# Designing a minibinder for an NADP-dependent oxidoreductase domain-containing protein

The target is an NADP-dependent oxidoreductase domain-containing protein from Chloroflexota.

Target sequence: MAVLERGEAIGALQEAQREGKTRYIGYSGDNDAAEWAVRSGLFDTLQTSFNLVDQKARFKLFAEAKAQGMGVIIKRPIANSAWGAVESPSDYADGYFERAQRMRAAEPLPDAPADRIALALGFTLTHDAVDVAIVGTKTPKYMRSNVEFVEMGMRLSDATMAELHRRFENLGRDWPQLT

Starting binder: DDDDIVTLFLFIKRKGGILTIIVEINKSDLTITITPVANPDNEVTIDVSDEDVKIWSVVLDGVDITFIRNDDDDDDDDDMGGYTLVVVDEDDRR

Predicted structure:
Amino acid sequence: MAVLERGEAIGALQEAQREGKTRYIGYSGDNDAAEWAVRSGLFDTLQTSFNLVDQKARFKLFAEAKAQGMGVIIKRPIANSAWGAVESPSDYADGYFERAQRMRAAEPLPDAPADRIALALGFTLTHDAVDVAIVGTKTPKYMRSNVEFVEMGMRLSDATMAELHRRFENLGRDWPQLT
Amino acid sequence: DDDDIVTLFLFIKRKGGILTIIVEINKSDLTITITPVANPDNEVTIDVSDEDVKIWSVVLDGVDITFIRNDDDDDDDDDMGGYTLVVVDEDDRR
Repeated sequence: MAVLERGEAIGALQEAQREGKTRYIGYSGDNDAAEWAVRSGLFDTLQTSFNLVDQKARFKLFAEAKAQGMGVIIKRPIANSAWGAVESPSDYADGYFERAQRMRAAEPLPDAPADRIALALGFTLTHDAVDVAIVGTKTPKYMRSNVEFVEMGMRLSDATMAELHRRFENLGRDWPQLT
Repeated sequence: DDDDIVTLFLFIKRKGGILTIIVEINKSDLTITITPVANPDNEVTIDVSDEDVKIWSVVLDGVDITFIRNDDDDDDDDDMGGYTLVVVDEDDRR
């Protein structure tokens, strides 16, 4: 935060751009830092957290980023596989898992795919503001079938999307982006 | 020998579908390998061993990908391998 707010850090990125080392510059951050980056107008892209249990970015941040002409890149689009897990997948995923437990306790989702990774990734990708989603993993073999599914044009139904939006708005209106 | 590999799956929305690019960040070899799933022969490997260089760019299948090394692990995105990515689809002009 403090480093990015100083002109020295921004100047280094602009110098790299002028030298032809990169054509574009981006910012990665969440919550107040993401808002600052978008309002600054200094970046071509925003990389931010967004998924079915962490939807804060869709309320204002996406619209603000698109108004600045920014690309939107999503990190953690599958909430570290916490949706539908029997236990938290990792210490980092504890926040996602707790939210998923609360959001899943309601009735089954209408028209949802049975594959919980397809559900989570499809939720993220079905938002028009999302230009890129990036899934990081140390176990890439489990993602191969989801790659094929996504490339076949995966889009969640309006009913599935509306219910996931409704549950988050009812339970997580004040939840921050998890970092 | 593969213990320090983080794999990123980039799902890039473009007209007519999703373009998928796989990025392997190898912290043991200090390399980044970028493979477009639809055209794997176009794979590129970047040497990121120079500690004084923080920014690398490649263009693959009409996509400009820039890797910016994060300064440290304070806001650690371990699932991103320690990099901030700038991804621009030049065929879709985003």

All structures and effects on binding described here come from computational prediction, not from experiment.

## The first strand and the target's Tyr24 region

Step 1 makes the binder substitutions Phe9Tyr/Ile68Phe/Leu85His. Phe9 lies against target Thr137, Pro140, Met143 and Val147, Ile68 against target Leu13, and Leu85 against target Gln47 and Ile134. The predicted effect is neutral, so the starting design remains the running best. The binder shifts: Tyr9 adds a hydrogen bond to the backbone of target Pro140, Phe68 also reaches target Thr22, and His85 trades its partners for target Gly26. Gains and losses may cancel.

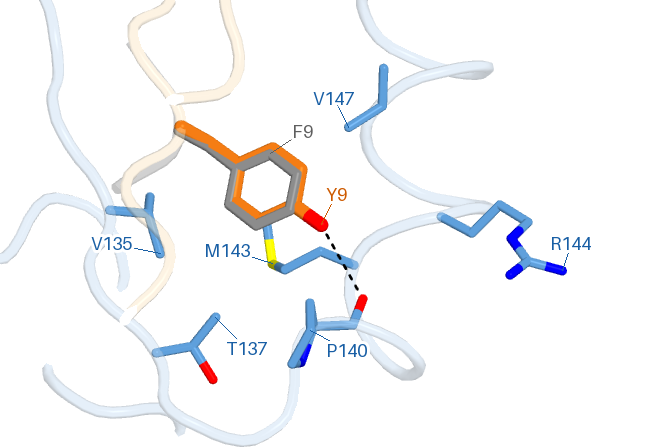
Phe9Tyr near target Pro140 and Met143, with the old side chain gray, the new orange and target residues blue. In every panel, a dashed line is a polar contact in that particular model; the text follows the consensus of the predictions, so the two can differ.

Step 2 tries Ala38Lys/Asp79Glu/Val86Thr. Ala38 has no lasting contact, Asp79 pairs with target Arg76, and Val86 touches target Tyr24, Ile25 and Thr45. The combination is predicted to stabilize the complex and becomes the running best. Lys38 forms a salt bridge with target Glu151, Glu79 keeps the existing pair, and Thr86 hydrogen-bonds to the backbone of target Gly26. Threonine adds a hydroxyl to a valine-like shape, which may help, although no substitution is isolated.

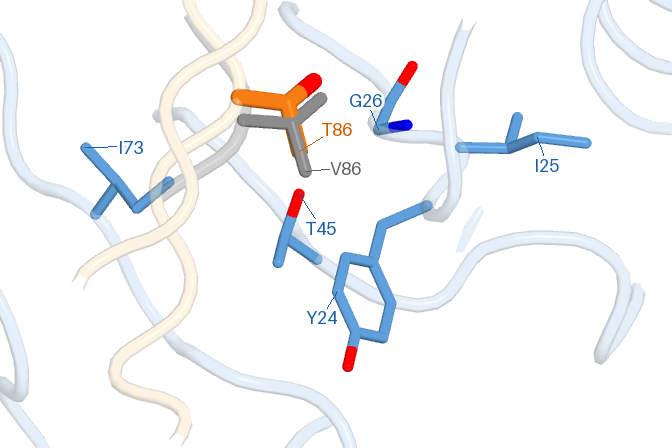
Val86Thr beside target Tyr24, Gly26 and Thr45.

Step 3 tests Asp3Glu/Phe11Leu/Asp64Glu. Asp3 grazes target Lys138, Phe11 sits among target Leu121, Leu125, Val135, Met143 and Val150, and Asp64 meets target Arg23 and Tyr24. Expected affinity hardly moves, and the set is dropped. The smaller Leu11 reaches less of the hydrophobic patch, perhaps offset by new hydrogen bonds from Glu64 to target Thr22, Arg23 and Tyr24.

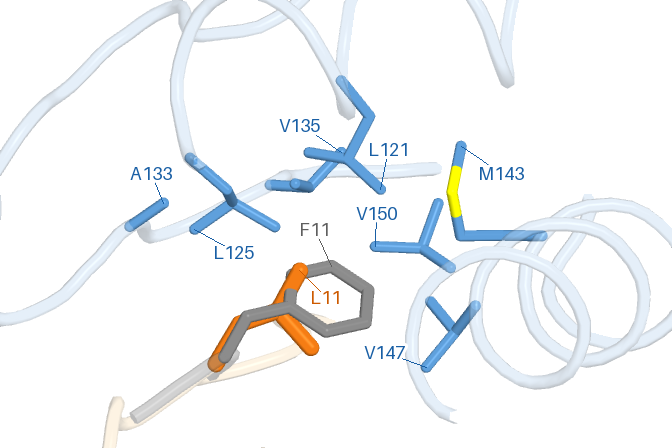
Phe11Leu among target Leu121, Leu125 and Val147.

Step 4 introduces Lys13Arg/Val87Glu/Glu90Phe. Lys13 hydrogen-bonds to the target backbone at Leu125, His127 and Val130, Val87 touches target Val132, and Glu90 engages target Arg23 and Tyr24. The predicted effect is negative, so the running best stands. Arg13 keeps those bonds but approaches the like-charged target Arg155, Glu87 sets a charge against nonpolar target Val132, and Phe90 gives up a salt bridge and a hydrogen bond. Any of these could contribute.

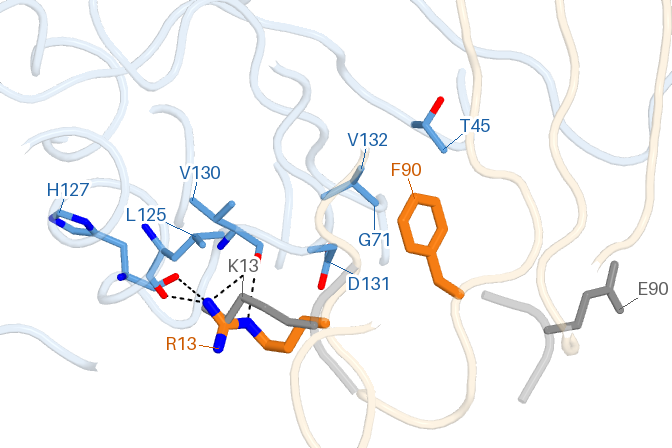
Lys13Arg/Glu90Phe with target Thr45, Gly71, His127 and Asp131.

Step 5 makes Ile5Trp/Phe9Asn/Thr86Phe. Ile5 brushes target Thr137 and Lys138, Phe9 covers the target helix from Pro140 to Val147, and Thr86 bonds to target Gly26. This set is expected to reduce affinity and is discarded. Asn9 hydrogen-bonds to target Asn146 but retains only Met143 of the ring's target neighbors, while Phe86 lacks the bonding hydroxyl. Lost hydrophobic burial and the missing hydrogen bond are both plausible causes.

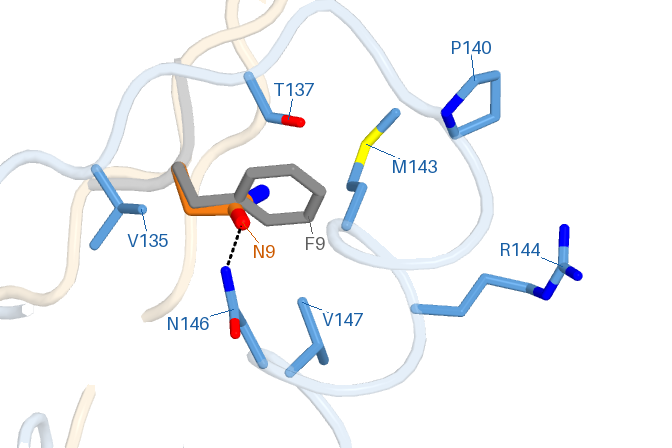
Phe9Asn beside target Met143, Asn146 and Val147.

## The binder's loops and polar contacts

Step 6 tries Val53Glu/Asp76Ala/Met80Gln. Val53 has no regular partner, Asp76 skims target Arg76, and Met80 rests on target Ile134. The predicted effect is positive, and all three substitutions are carried forward. Glu53 forms a salt bridge with target Lys21, Gln80 hydrogen-bonds to target Gln47, and Ala76 makes no lasting contact. The two new polar pairings probably help, though their shares cannot be separated.

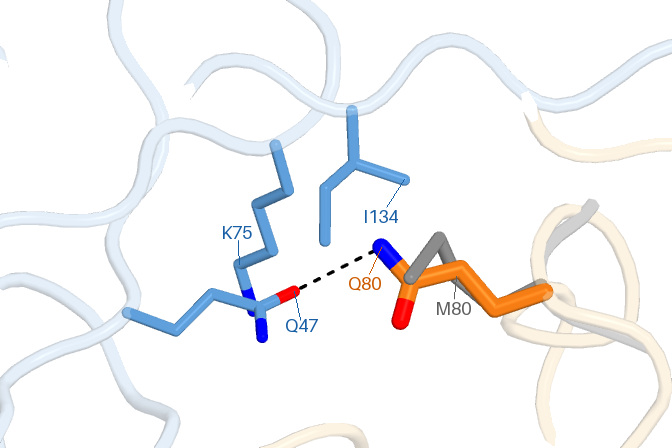
Met80Gln near target Gln47, Lys75 and Ile134.

Step 7 tests Asp3Gln/Lys13Met/Ile22Gln. Asp3 and Ile22 lightly touch target Lys138 and Arg144, respectively, while Lys13 bonds to the target backbone around His127. Predicted stability is about the same, and the running best stays. Met13 loses the side-chain hydrogen bonds but still lies along target Leu125 and Asp131, suggesting that lysine's amino group is dispensable.

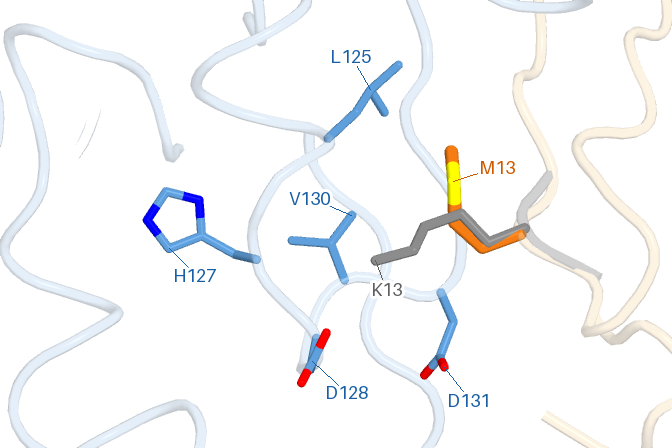
Lys13Met beside target Leu125, His127 and Asp131.

Step 8 introduces Val23Ala/Asp64Ser/Arg93His. Val23 lacks a steady contact, Asp64 leans on target Tyr24, and Arg93 only grazes that ring. With no clear change in expected affinity, the set is left behind. Ser64 still touches the tyrosine and the other two have no lasting partner, so position 64 appears not to need a charge.

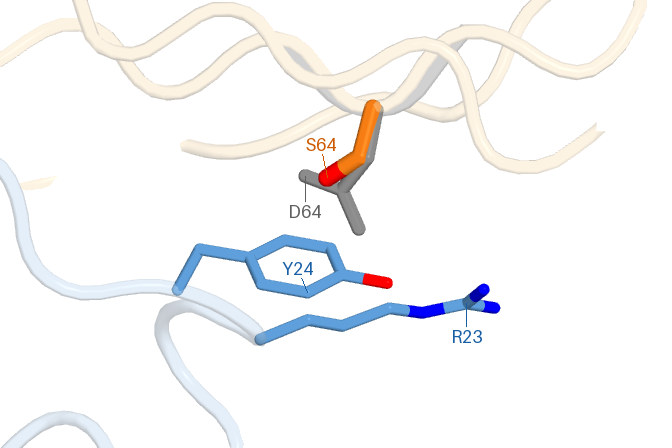
Asp64Ser beside target Arg23 and Tyr24.

Step 9 makes Ser57Thr/Ala76Asp/Glu79Arg. Ser57 bonds to the backbone of target Lys21, Ala76 has no partner, and Glu79 engages target Arg76, Asn80 and Tyr92. The predicted effect is neutral, and nothing is kept. Thr57 preserves its bond and Asp76 meets target Tyr92, while Arg79 swaps a salt bridge for a like-charge encounter. The contacts do not explain why this costs so little.

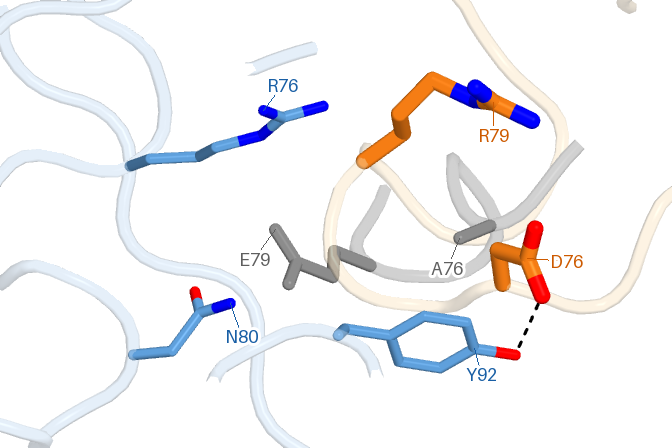
Ala76Asp/Glu79Arg near target Arg76, Asn80 and Tyr92.

## The target's helical patch and surrounding loops

Step 10 tries Phe11Val/Ile18His/Thr86Gln. Phe11 occupies the hydrophobic patch, Ile18 touches target Val150, and Thr86 meets target Tyr24, Gly26 and Thr45. The complex is predicted to be about as stable, leaving the running best in place. Val11's side chain reaches only target Leu125 and Val147, and His18 moves to target Glu151. Hydrogen bonds from Gln86 to target Thr22, Tyr24 and Gly26 may compensate.

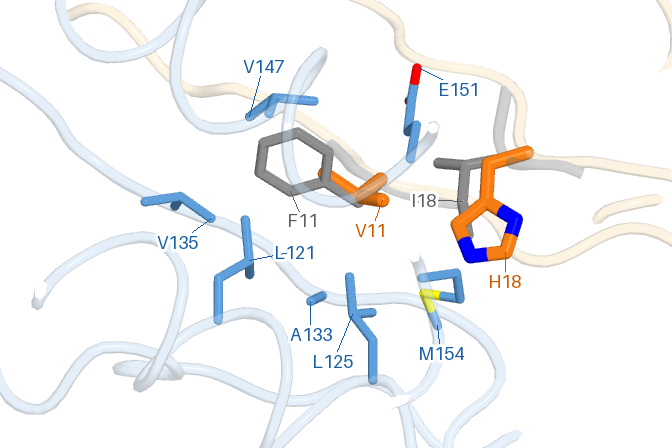
Phe11Val/Ile18His among target Leu125, Val147 and Glu151.

Step 11 tests Asp3Ala/Val37Thr/Glu79Arg. Asp3 brushes target Lys138, Val37 skims target Val147 and Glu151, and Glu79 pairs with target Arg76. Expected affinity holds level, and the set is not adopted. Ala3 has no partner, Thr37 hydrogen-bonds to target Glu151, and Arg79 settles against target Gly136. The lost salt bridge again seems nonessential.

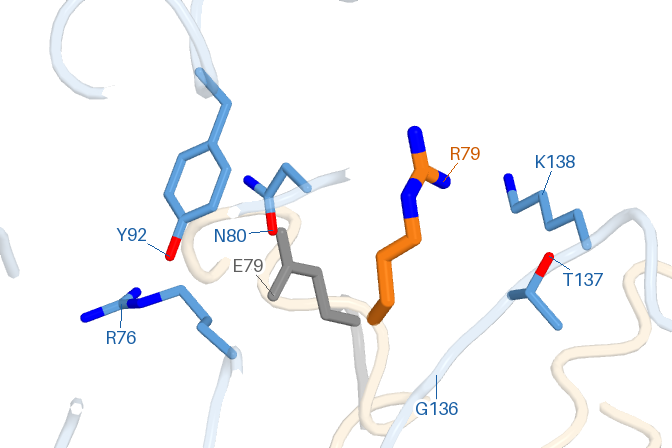
Glu79Arg with target Arg76, Tyr92 and Gly136.

Step 12 introduces Lys13Ala/Ala76Asn/Arg93Ile. Of the old residues, only Lys13 has firm contacts, with target Leu125, His127, Val130 and Asp131. The predicted effect is neutral, so the running best continues. Asn76 and Ile93 find no steady partner, while Ala13 retains the main-chain hydrogen bond to target Asp131, which may matter more than the side chain.

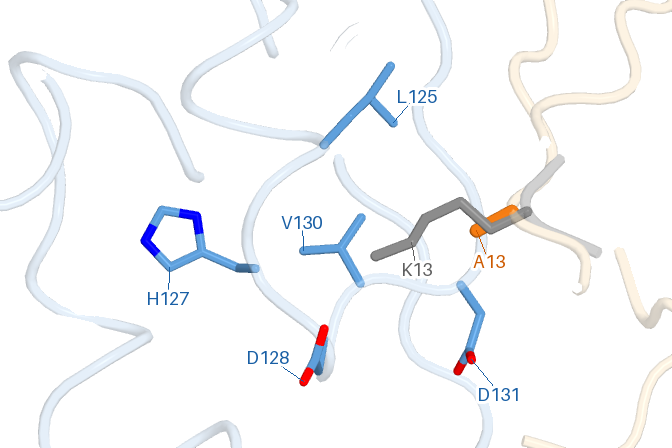
Lys13Ala near target His127, Val130 and Asp131.

## The paired strands and the interface rim

Step 13 makes Leu8Phe/Ala76Glu/Arg93Leu. Leu8 rests on target Ile134, Ala76 has no partner, and Arg93 grazes target Tyr24. Modelled affinity is similar, and the substitutions are set aside. Phe8 covers the same isoleucine and the other two gain nothing, so the larger ring apparently finds no extra surface to use.

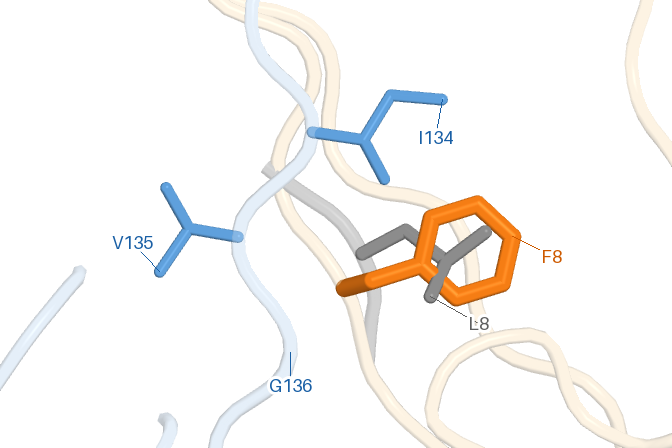
Leu8Phe beside target Ile134, Val135 and Gly136.

Step 14 tries Ile5Val/Phe9Met/Ile12Val. Ile5 brushes target Lys138, Phe9 contacts target Thr137, Pro140, Met143 and Val147, and Ile12 touches target Val132. The set is predicted neither to stabilize nor to destabilize the complex and is not retained. Val5 loses its faint contact, but Met9 and Val12 keep their partners. Flexible, nonpolar methionine seems able to stand in for the ring.

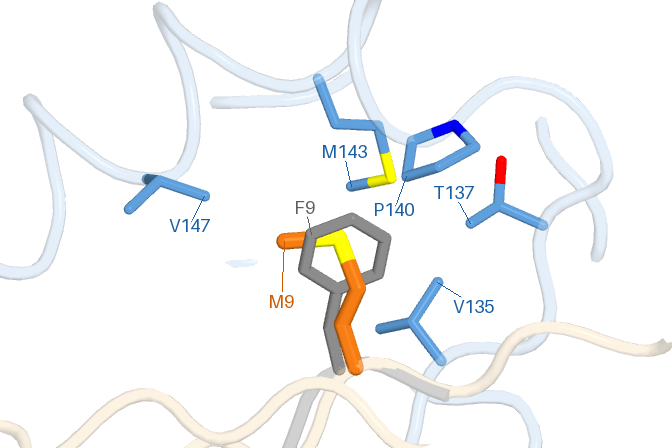
Phe9Met against target Pro140, Met143 and Val147.

Step 15 tests Ile12Val/Lys13Tyr/Glu90Met. Ile12 touches target Val132, Lys13 bonds around target His127, and Glu90 engages target Arg23 and Tyr24. Little change in affinity is expected, and the running best holds. Val12 keeps its contact, Tyr13 bonds to the backbone of target Leu125, and Met90 stays on target Tyr24. The salt bridge from position 90 therefore looks optional.

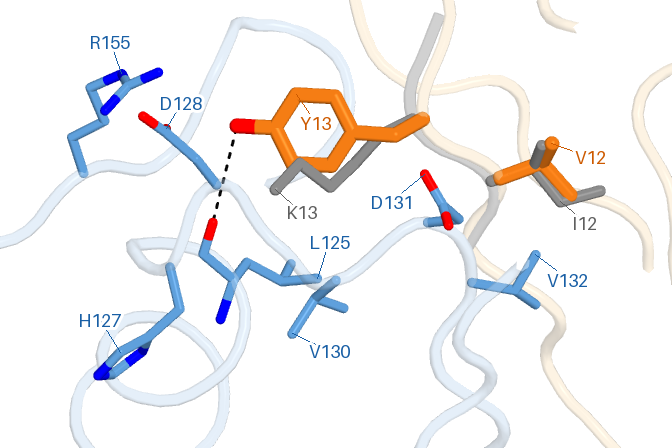
Ile12Val/Lys13Tyr with target Leu125, Asp131 and Val132.

Step 16 introduces Ile5Asp/Glu79Asp/Val88Asp. Ile5 skims target Lys138, Glu79 meets target Arg76, Asn80 and Tyr92, and Val88 lies on target Tyr24. The predicted effect is neutral, and the set is dropped. Asp5 remains peripheral, and Asp79 holds only the arginine. Asp88 hydrogen-bonds to target Tyr24 as binder Glu90 lets go of it, possibly an even exchange.

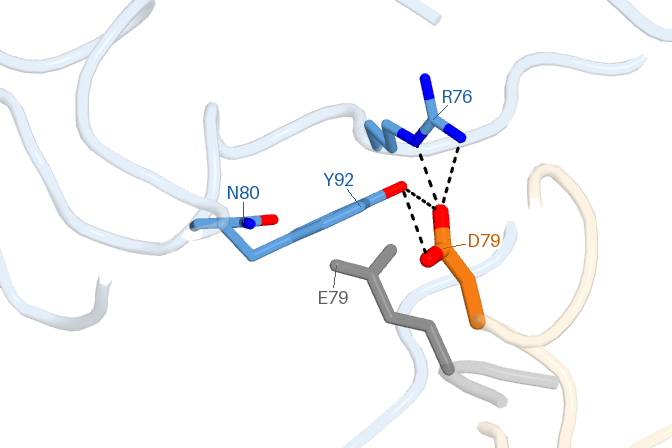
Glu79Asp near target Arg76, Asn80 and Tyr92.

## The whole interface

The best design overall combines Ala38Lys/Asp79Glu/Val86Thr with Val53Glu/Asp76Ala/Met80Gln, which together are expected to enhance affinity over the start.

Final binder: DDDDIVTLFLFIKRKGGILTIIVEINKSDLTITITPVKNPDNEVTIDVSDEDEKIWSVVLDGVDITFIRNDDDDDADDEQGGYTLTVVDEDDRR

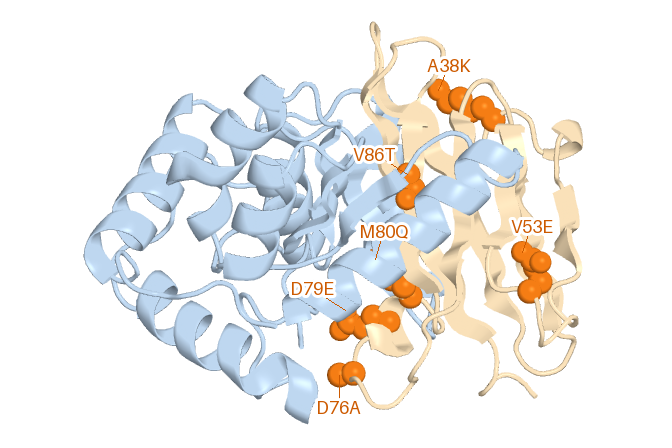
The final complex, with the target pale blue, the binder pale orange and substituted side chains as orange spheres.

The predictions favor a binder strand whose positions 7, 9, 11 and 13 pair through the backbone with target Thr137, Val135, Ala133 and Asp131. Binder position 9 suits a large, mostly nonpolar side chain such as phenylalanine, tyrosine or methionine. Positions 8, 11 and 12 accept hydrophobic residues of differing size, and position 13 tolerates even alanine.

Around this core, the favored design makes polar contacts: Glu53 with target Lys21, Glu79 with target Arg76, Gln80 with target Gln47, Thr86 with target Gly26, and Lys38 with target Glu151, though that last salt bridge comes and goes. These residues arrive in groups, and position 79 is permissive.

The predictions disfavor combinations that put a small polar residue at binder position 9 with bulky rings at 5 and 86, or an acid at 87, against target Val132, with arginine at 13 and phenylalanine at 90.